Researcher: The target is the divalent cation tolerance protein from Vibrio: MNAPFCMVLTTTNNPQTTKRLIDAILIQKLAACVQCSSIDSHYLWQGKVCNDKETLLVIKTTDASYAALERLIIDLHDYETPQVIKVPFSEGAFAYLQWINQTTQTDSES

The starting nanobody, numbered sequentially, is: QVQLQESGGGLVQPGGSLRLSCAASGTDSPRGGRGWYRQAPGKERELVASITVRGYTEYAESVEGRFTISRDNVKNTLYLQMNSLKPEDTAMYYCRDNRYQSWGQGTQVTVSS

This is the structural model for those sequences.
């Protein structure tokens, strides 16, 4: 049995890319919600510790939407290799999960 | 680090055209989205056009249909083709690399009769 829900994580470093992603994701009904948080990213690159200020996007959606959401994020992102990862979850408050399902439906089937 | 150098600005009559170039050099160019911004005296710097790594473009409403952004990944150069120029387009034009949040020195565009 597949976990029907996931959070998808990506990061941006400018408000233009943040807005472009949020608008496209929500308009195309690929997620119910996009939450933004300011973060400091620390990582190794070519032997140096680097530090970037970024915005973390936490995207609440379904497993069925993930493949299309991933393609959209990659196509519209301005990083060459953006973070796009799926974090599955199996439990949540019923009304909230129902809302995610209803919000991400894009056709008249069922 | 990325270094950006703009060129192609100048004085032009209304209705004329200019092509701006932004050459990039450095360790990781061209690794991210790029954009053209402009700043008129006493005004805030505003986005004119942007292009992502995969070629998605956006334009300010005031320039849509008149300006075209493009990039040449082999030459590591960003372009802005500016047609049907108006006096309101007069500004210092800056190139920006979004990955490294770097700015060029700017090139002046002046549209006057």
């Amino acid at each position: 049995m597949n976990a029907p829900f996931c959070m998808v994580l990506t990061t941006t470093n400018n408000p233009q890319t943040t807005k472009r992603l949020i608008d496209a994701i929500l308009i195309q009904k690929l997620a119910a919600c996009v939450q933004c948080s300011s973060i400091d990213s620390h990582y190794l690159w070519q032997g140096k510790v680097c530090n970037d200020k970024e915005t973390l996007l936490v995207i609440k959606t379904t497993d069925a939407s993930y493949a299309a959401l991933e393609r959209l994020i990659i196509d519209l992102h301005d990083y060459e290799t953006p973070q796009v990862i799926k974090v599955p979850f199996s439990e949540g408050a019923f009304a909230y999960l129902q809302w995610i399902n209803q919000t991400t439906q894009t056709d008249s089937e069922s | 680090q990325v270094q950006l150098q703009e060129s192609g600005g100048g004085l032009v009559q209304p209705g004329g055209s200019l092509r701006l170039s932004c050459a990039a050099s450095g360790t990781d160019s061209p690794r991210g989205g790029r954009g053209w911004y402009r700043q008129a005296p006493g005004k805030e710097r505003e986005l004119v056009a942007s292009i992502t790594v995969r070629g998605y473009t956006e334009y300010a409403e005031s320039v849509e249909g008149r300006f075209t952004i493009s990039r040449d990944n082999v030459k590591n150069t960003l372009y802005l083709q500016m047609n049907s120029l108006k006096p309101e387009d007069t500004a210092m034009y800056y190139c920006r690399d979004n990955r490294y949040q770097s700015w060029g020195q700017g090139t002046q565009v002046t549209v006057s009769s």

All structures and binding effects here are computed estimates that experiments would have to confirm.

Is the first trial, R96Y in CDR3, expected to bind worse?

Modeller: Yes, worse. Neither version settles into a reliable pose, so contacts cannot explain it. The starting design remains the reference, our best so far.

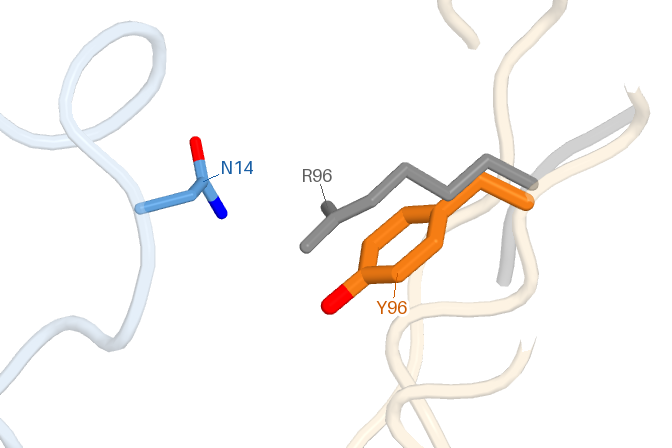
R96Y near target N14, with old side chains gray, new ones orange and target residues blue. Throughout, dashed lines are the polar contacts of just the one model drawn; the text goes by what most predictions agree on, which may be fewer bonds.

Researcher: Is D28K in CDR1, with V53A in CDR2, predicted to bind more tightly?

Modeller: No, about as tightly. Reversing one charge and trimming a hydrophobic side chain leaves the placement uncertain. Neither swap is kept.

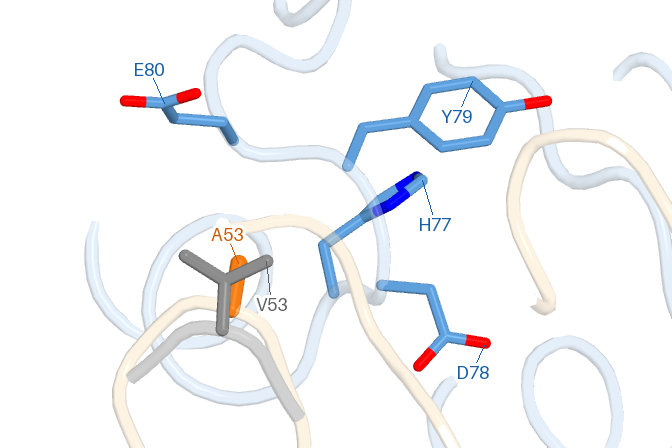
V53A beside target H77, D78, Y79 and E80.

Researcher: Is T52Y in CDR2 tolerated without loss of affinity?

Modeller: No, predicted affinity falls. There is still no dependable pose to show why the larger ring fares worse.

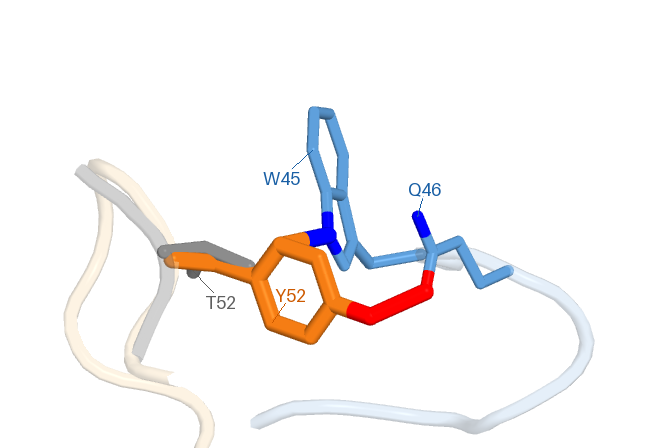
T52Y near target W45 and Q46, with the old binder laid onto the new pose.

Researcher: Does D28N with S29T in CDR1 improve affinity?

Modeller: Yes, predicted affinity improves, and a credible pose emerges. Binder N28 grazes target Q46, while T29 brushes target W45 and Q46. Such light contacts hardly explain the gain. This pair becomes the reference.

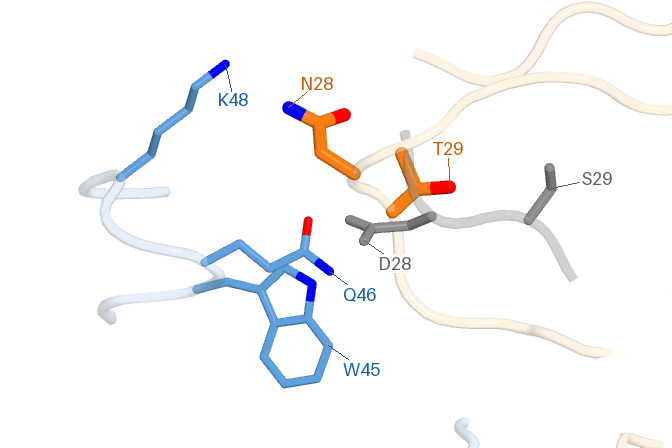
D28N and S29T near target W45, Q46 and K48, with the old binder laid onto the new pose.

Researcher: Would dropping R31N in CDR1 with R54L in CDR2 mean missing a better binder?

Modeller: No, predicted binding declines sharply. Binder R31 lay against target E80 and hydrogen-bonded to it through its backbone. Binder R54 rested on target I74 and hydrogen-bonded to E80's backbone. With both arginines replaced, the pose becomes unreliable, though neither swap can be singled out.

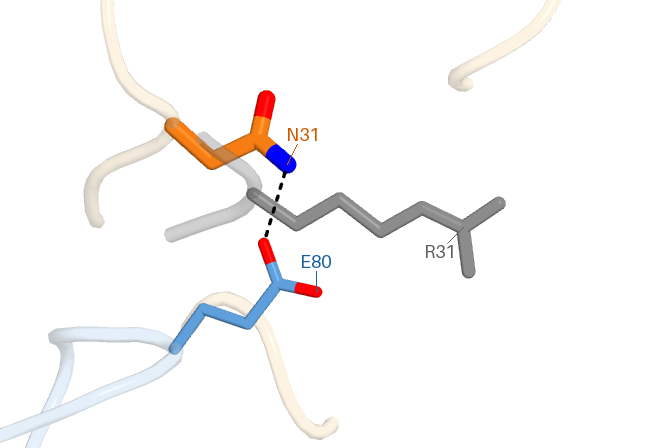
R31N beside target E80.

Researcher: How does R54Y alone alter recognition?

Modeller: Predicted recognition worsens greatly, again with no trustworthy pose. Arginine probably suits this spot because its flexible stem can cover target I74 while its tip donates hydrogen bonds to the backbone. Tyrosine is too rigid to mimic that easily.

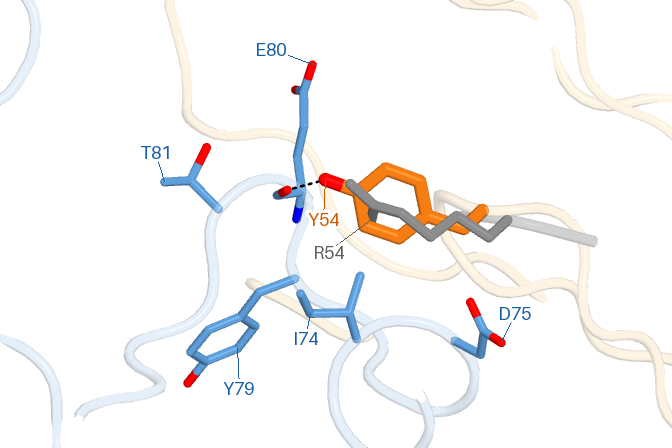
R54Y among target I74, D75, Y79, E80 and T81.

Researcher: Is reverting with N28D expected to weaken binding?

Modeller: No, it comes out about equal, although the faint touch on target Q46 disappears. That suggests S29T supplied most of the earlier gain. The reference keeps N28.

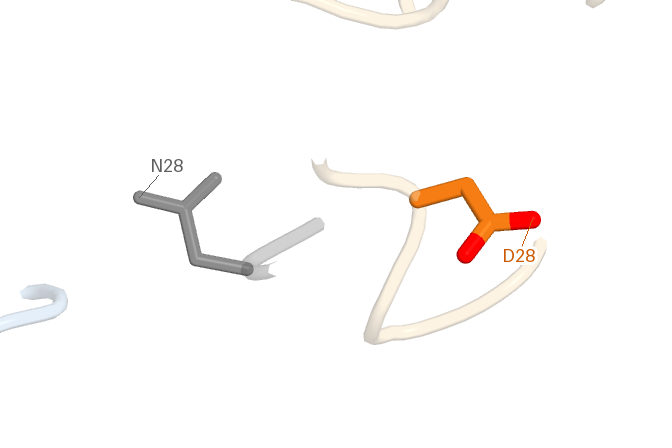
N28D, with the old binder laid onto the new pose and no target residue close enough to draw.

Researcher: Is R99L in CDR3 predicted to bind more tightly than the reference?

Modeller: No, just as tightly. Binder R99 formed a salt bridge with target D52, hydrogen-bonded to N13 and Y43, and leaned on Y79. Leucine retains only the Y79 contact, so nonpolar packing may matter more here than the polar links. R99 stays.

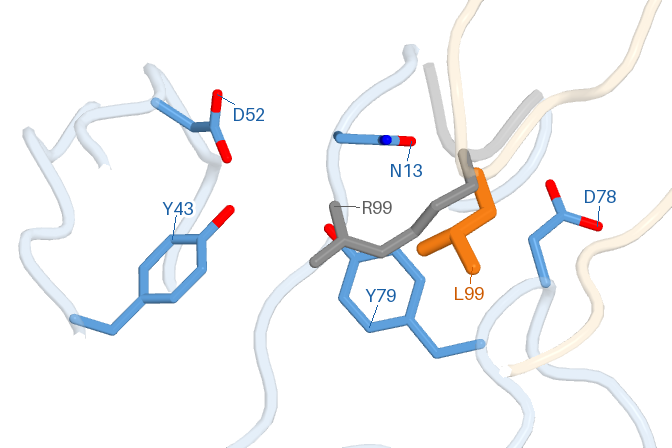
R99L among target N13, Y43, D52, D78 and Y79.

Researcher: Is T29I tolerated?

Modeller: Yes, with predicted affinity unchanged. Isoleucine loses the light touches on target W45 and Q46. Binder P30 leaves W45 and R31 loses its backbone bonds to target E80, while V53 gains packing against target D78. These shifts may offset each other. T29 stays.

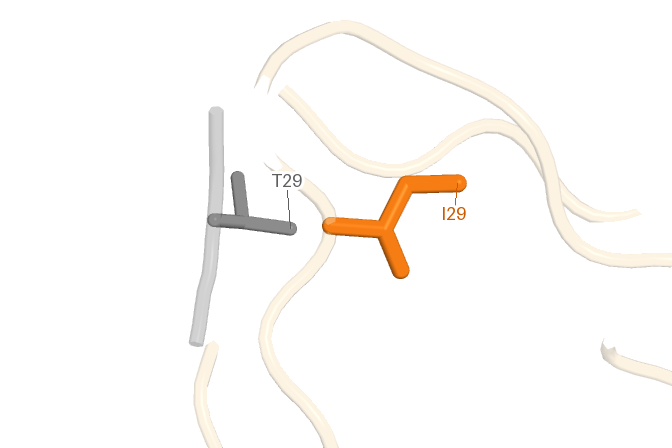
T29I, with the old binder laid onto the new pose and no target residue within drawing range.

Researcher: Does N28V, together with N98G in CDR3, improve affinity?

Modeller: No, predicted affinity drops and the pose turns uncertain. Binder N28 only grazed target Q46, whereas N98 sat against target D78 and bonded to N13 through its backbone. Losing the N98 side chain is the likelier cause, but the pair cannot prove it.

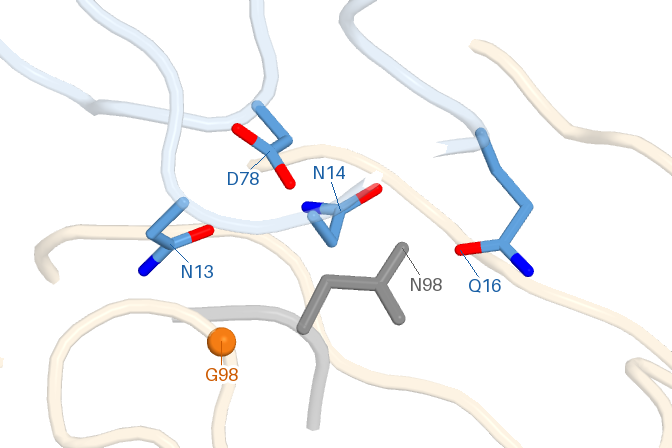
N98G near target N13, N14, Q16 and D78.

Researcher: Would skipping V53Y mean missing a better binder?

Modeller: Yes, it is predicted to bind better and becomes the reference. Valine simply lay against target E80; tyrosine keeps that packing and adds a hydrogen bond, which plausibly suits an acidic neighbour. Binder G33 and T52 also engage target D78, and R54 reaches Y79's backbone. Some contacts go, including binder P30 on target W45 and binder N98's packing on D78.

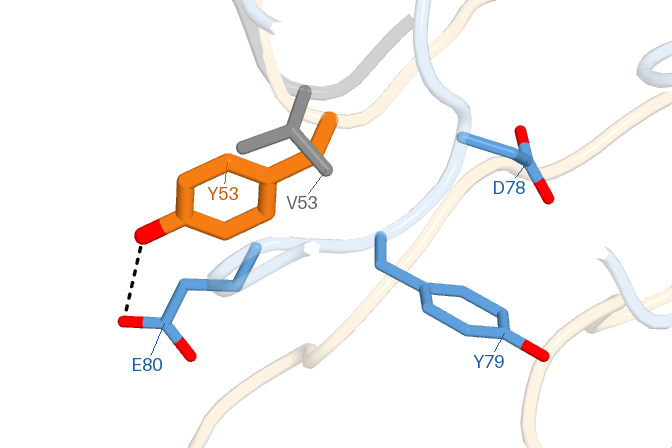
V53Y beside target D78, Y79 and E80.

Researcher: How does Y100G in CDR3 alter recognition?

Modeller: Predicted recognition improves greatly, making this the reference. Neither residue contacts the target steadily, so the effect looks indirect. Binder P30 returns to target W45, and Y53 gains a backbone-to-backbone hydrogen bond with target D78. Glycine may let the loops seat more comfortably.

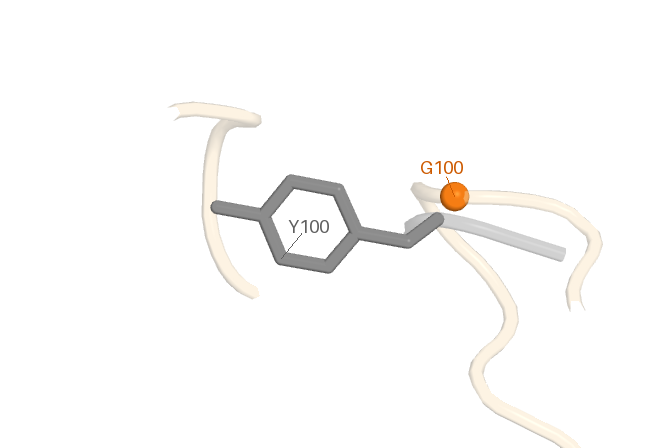
Y100G, with no target residue near enough to draw.

Researcher: Is N28L with N98A expected to bind worse?

Modeller: Yes, far worse. Binder N28 now bonds to target W45 through its backbone, and leucine preserves that. Alanine, however, gives up N98's grip on target D78 and N13, merely skimming N13 and N14. Binder R31 moves from target E80 toward Y43 and E54, and Y53 loses its backbone bond to D78. I suspect position 98 again, though it is not isolated.

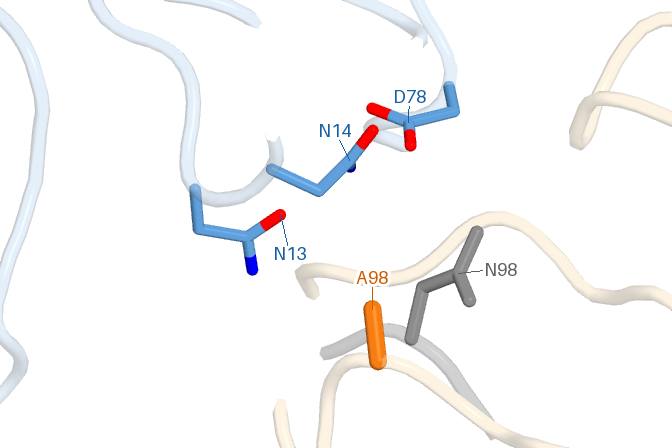
N98A near target N13, N14 and D78.

Researcher: Is R99H with Q101N, both in CDR3, predicted to bind more tightly?

Modeller: No, much less tightly. Histidine only skims R99's partners, target Y43, D52 and Y79. Binder position 101 loses slight contact with target N13 and K53, and Y53's backbone bond to D78 goes. Since leucine was tolerated at 99 earlier, weaker packing on Y79 is a better guess than lost charge, but Q101N may contribute.

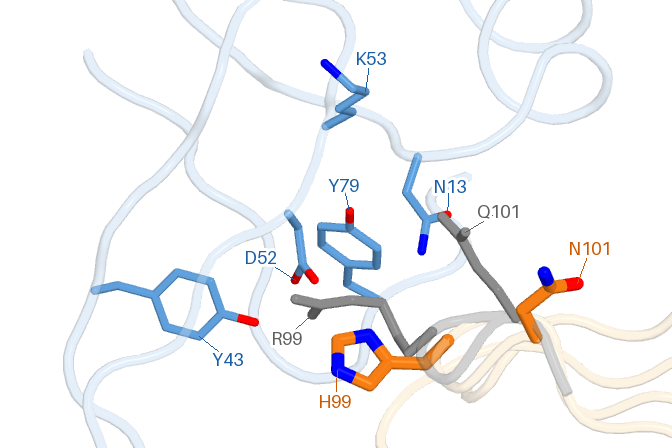
R99H and Q101N near target N13, Y43, D52, K53 and Y79.

Researcher: Is R31H with R54Y tolerated?

Modeller: No, much of the predicted affinity is lost, along with any clear pose. Binder R31 had a salt bridge to target E80, and R54 spanned target I74 and the Y79–E80 backbone. R54Y was already damaging alone, so this says little about histidine at 31.

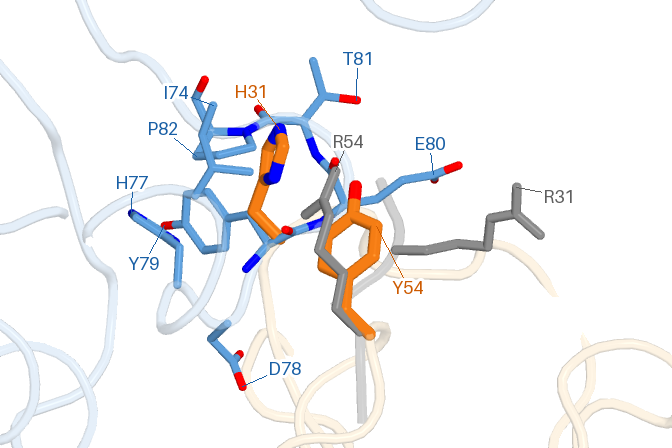
R31H and R54Y near target I74 and H77 through P82, with the variant laid onto the earlier pose.

Researcher: Does G33A in CDR1 improve affinity?

Modeller: No, predicted affinity drops steeply. Binder G33 held target D78 through backbone hydrogen bonds. Alanine keeps the backbone-to-backbone link and presses against D78, but binder Y53's backbone bond and N98's hydrogen bond to that residue vanish. Even a methyl group seems to crowd this spot.

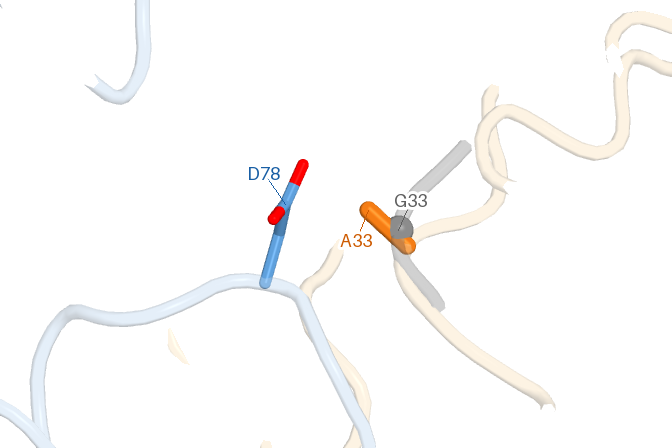
G33A beside target D78.

Researcher: Would leaving out Y53G with R99H mean missing a better binder?

Modeller: No, predicted binding declines sharply and no convincing pose remains. The swaps remove binder Y53's ring from target E80 and R99's arginine from target Y43, D52 and Y79. Either could be responsible.

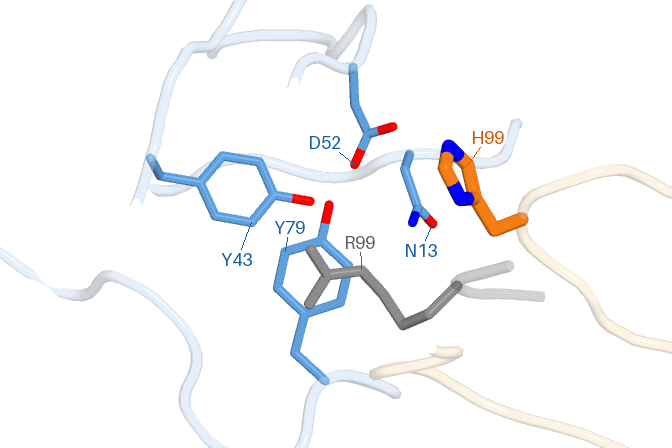
R99H among target N13, Y43, D52 and Y79.

Researcher: Which design is best overall, and what does this target want?

Modeller: The best carries D28N, S29T, V53Y and Y100G. It is predicted to bind far better than the start, with moderate confidence in its interface: QVQLQESGGGLVQPGGSLRLSCAASGTNTPRGGRGWYRQAPGKERELVASITYRGYTEYAESVEGRFTISRDNVKNTLYLQMNSLKPEDTAMYYCRDNRGQSWGQGTQVTVSS

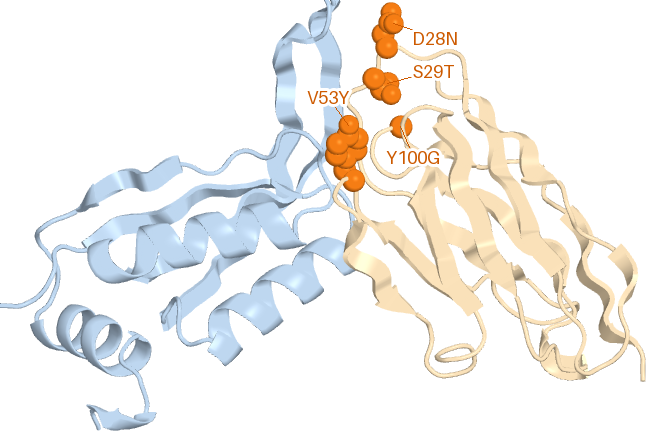
The final complex, target pale blue and binder pale orange, with side chains that differ from the start as orange spheres.

Modeller: The predictions favor a close, hydrogen-bonded fit to the target's acidic D78–E80 loop. On the binder, that means glycine at 33 for room, tyrosine at 53 for packing and hydrogen bonding, and arginine at 54 to reach target I74 and the loop's backbone. Arginine at 31 and asparagine at 98 also look valuable, though they were changed only in pairs. Position 99 appears to need a side chain that packs against target Y79, such as arginine or leucine.

Around that core, binder P30 rests on target Y43 and W45, while binder S50, Y56 and E58 meet the helical residues Q16, R20 and L76, contacts no trial probes. Away from firm contact, the predictions favor glycine at 100 and threonine or isoleucine at 29. They argue against tyrosine at 54, added bulk at 33 and, less certainly, trimming 98, histidine at 99, or tyrosine at 52 or 96.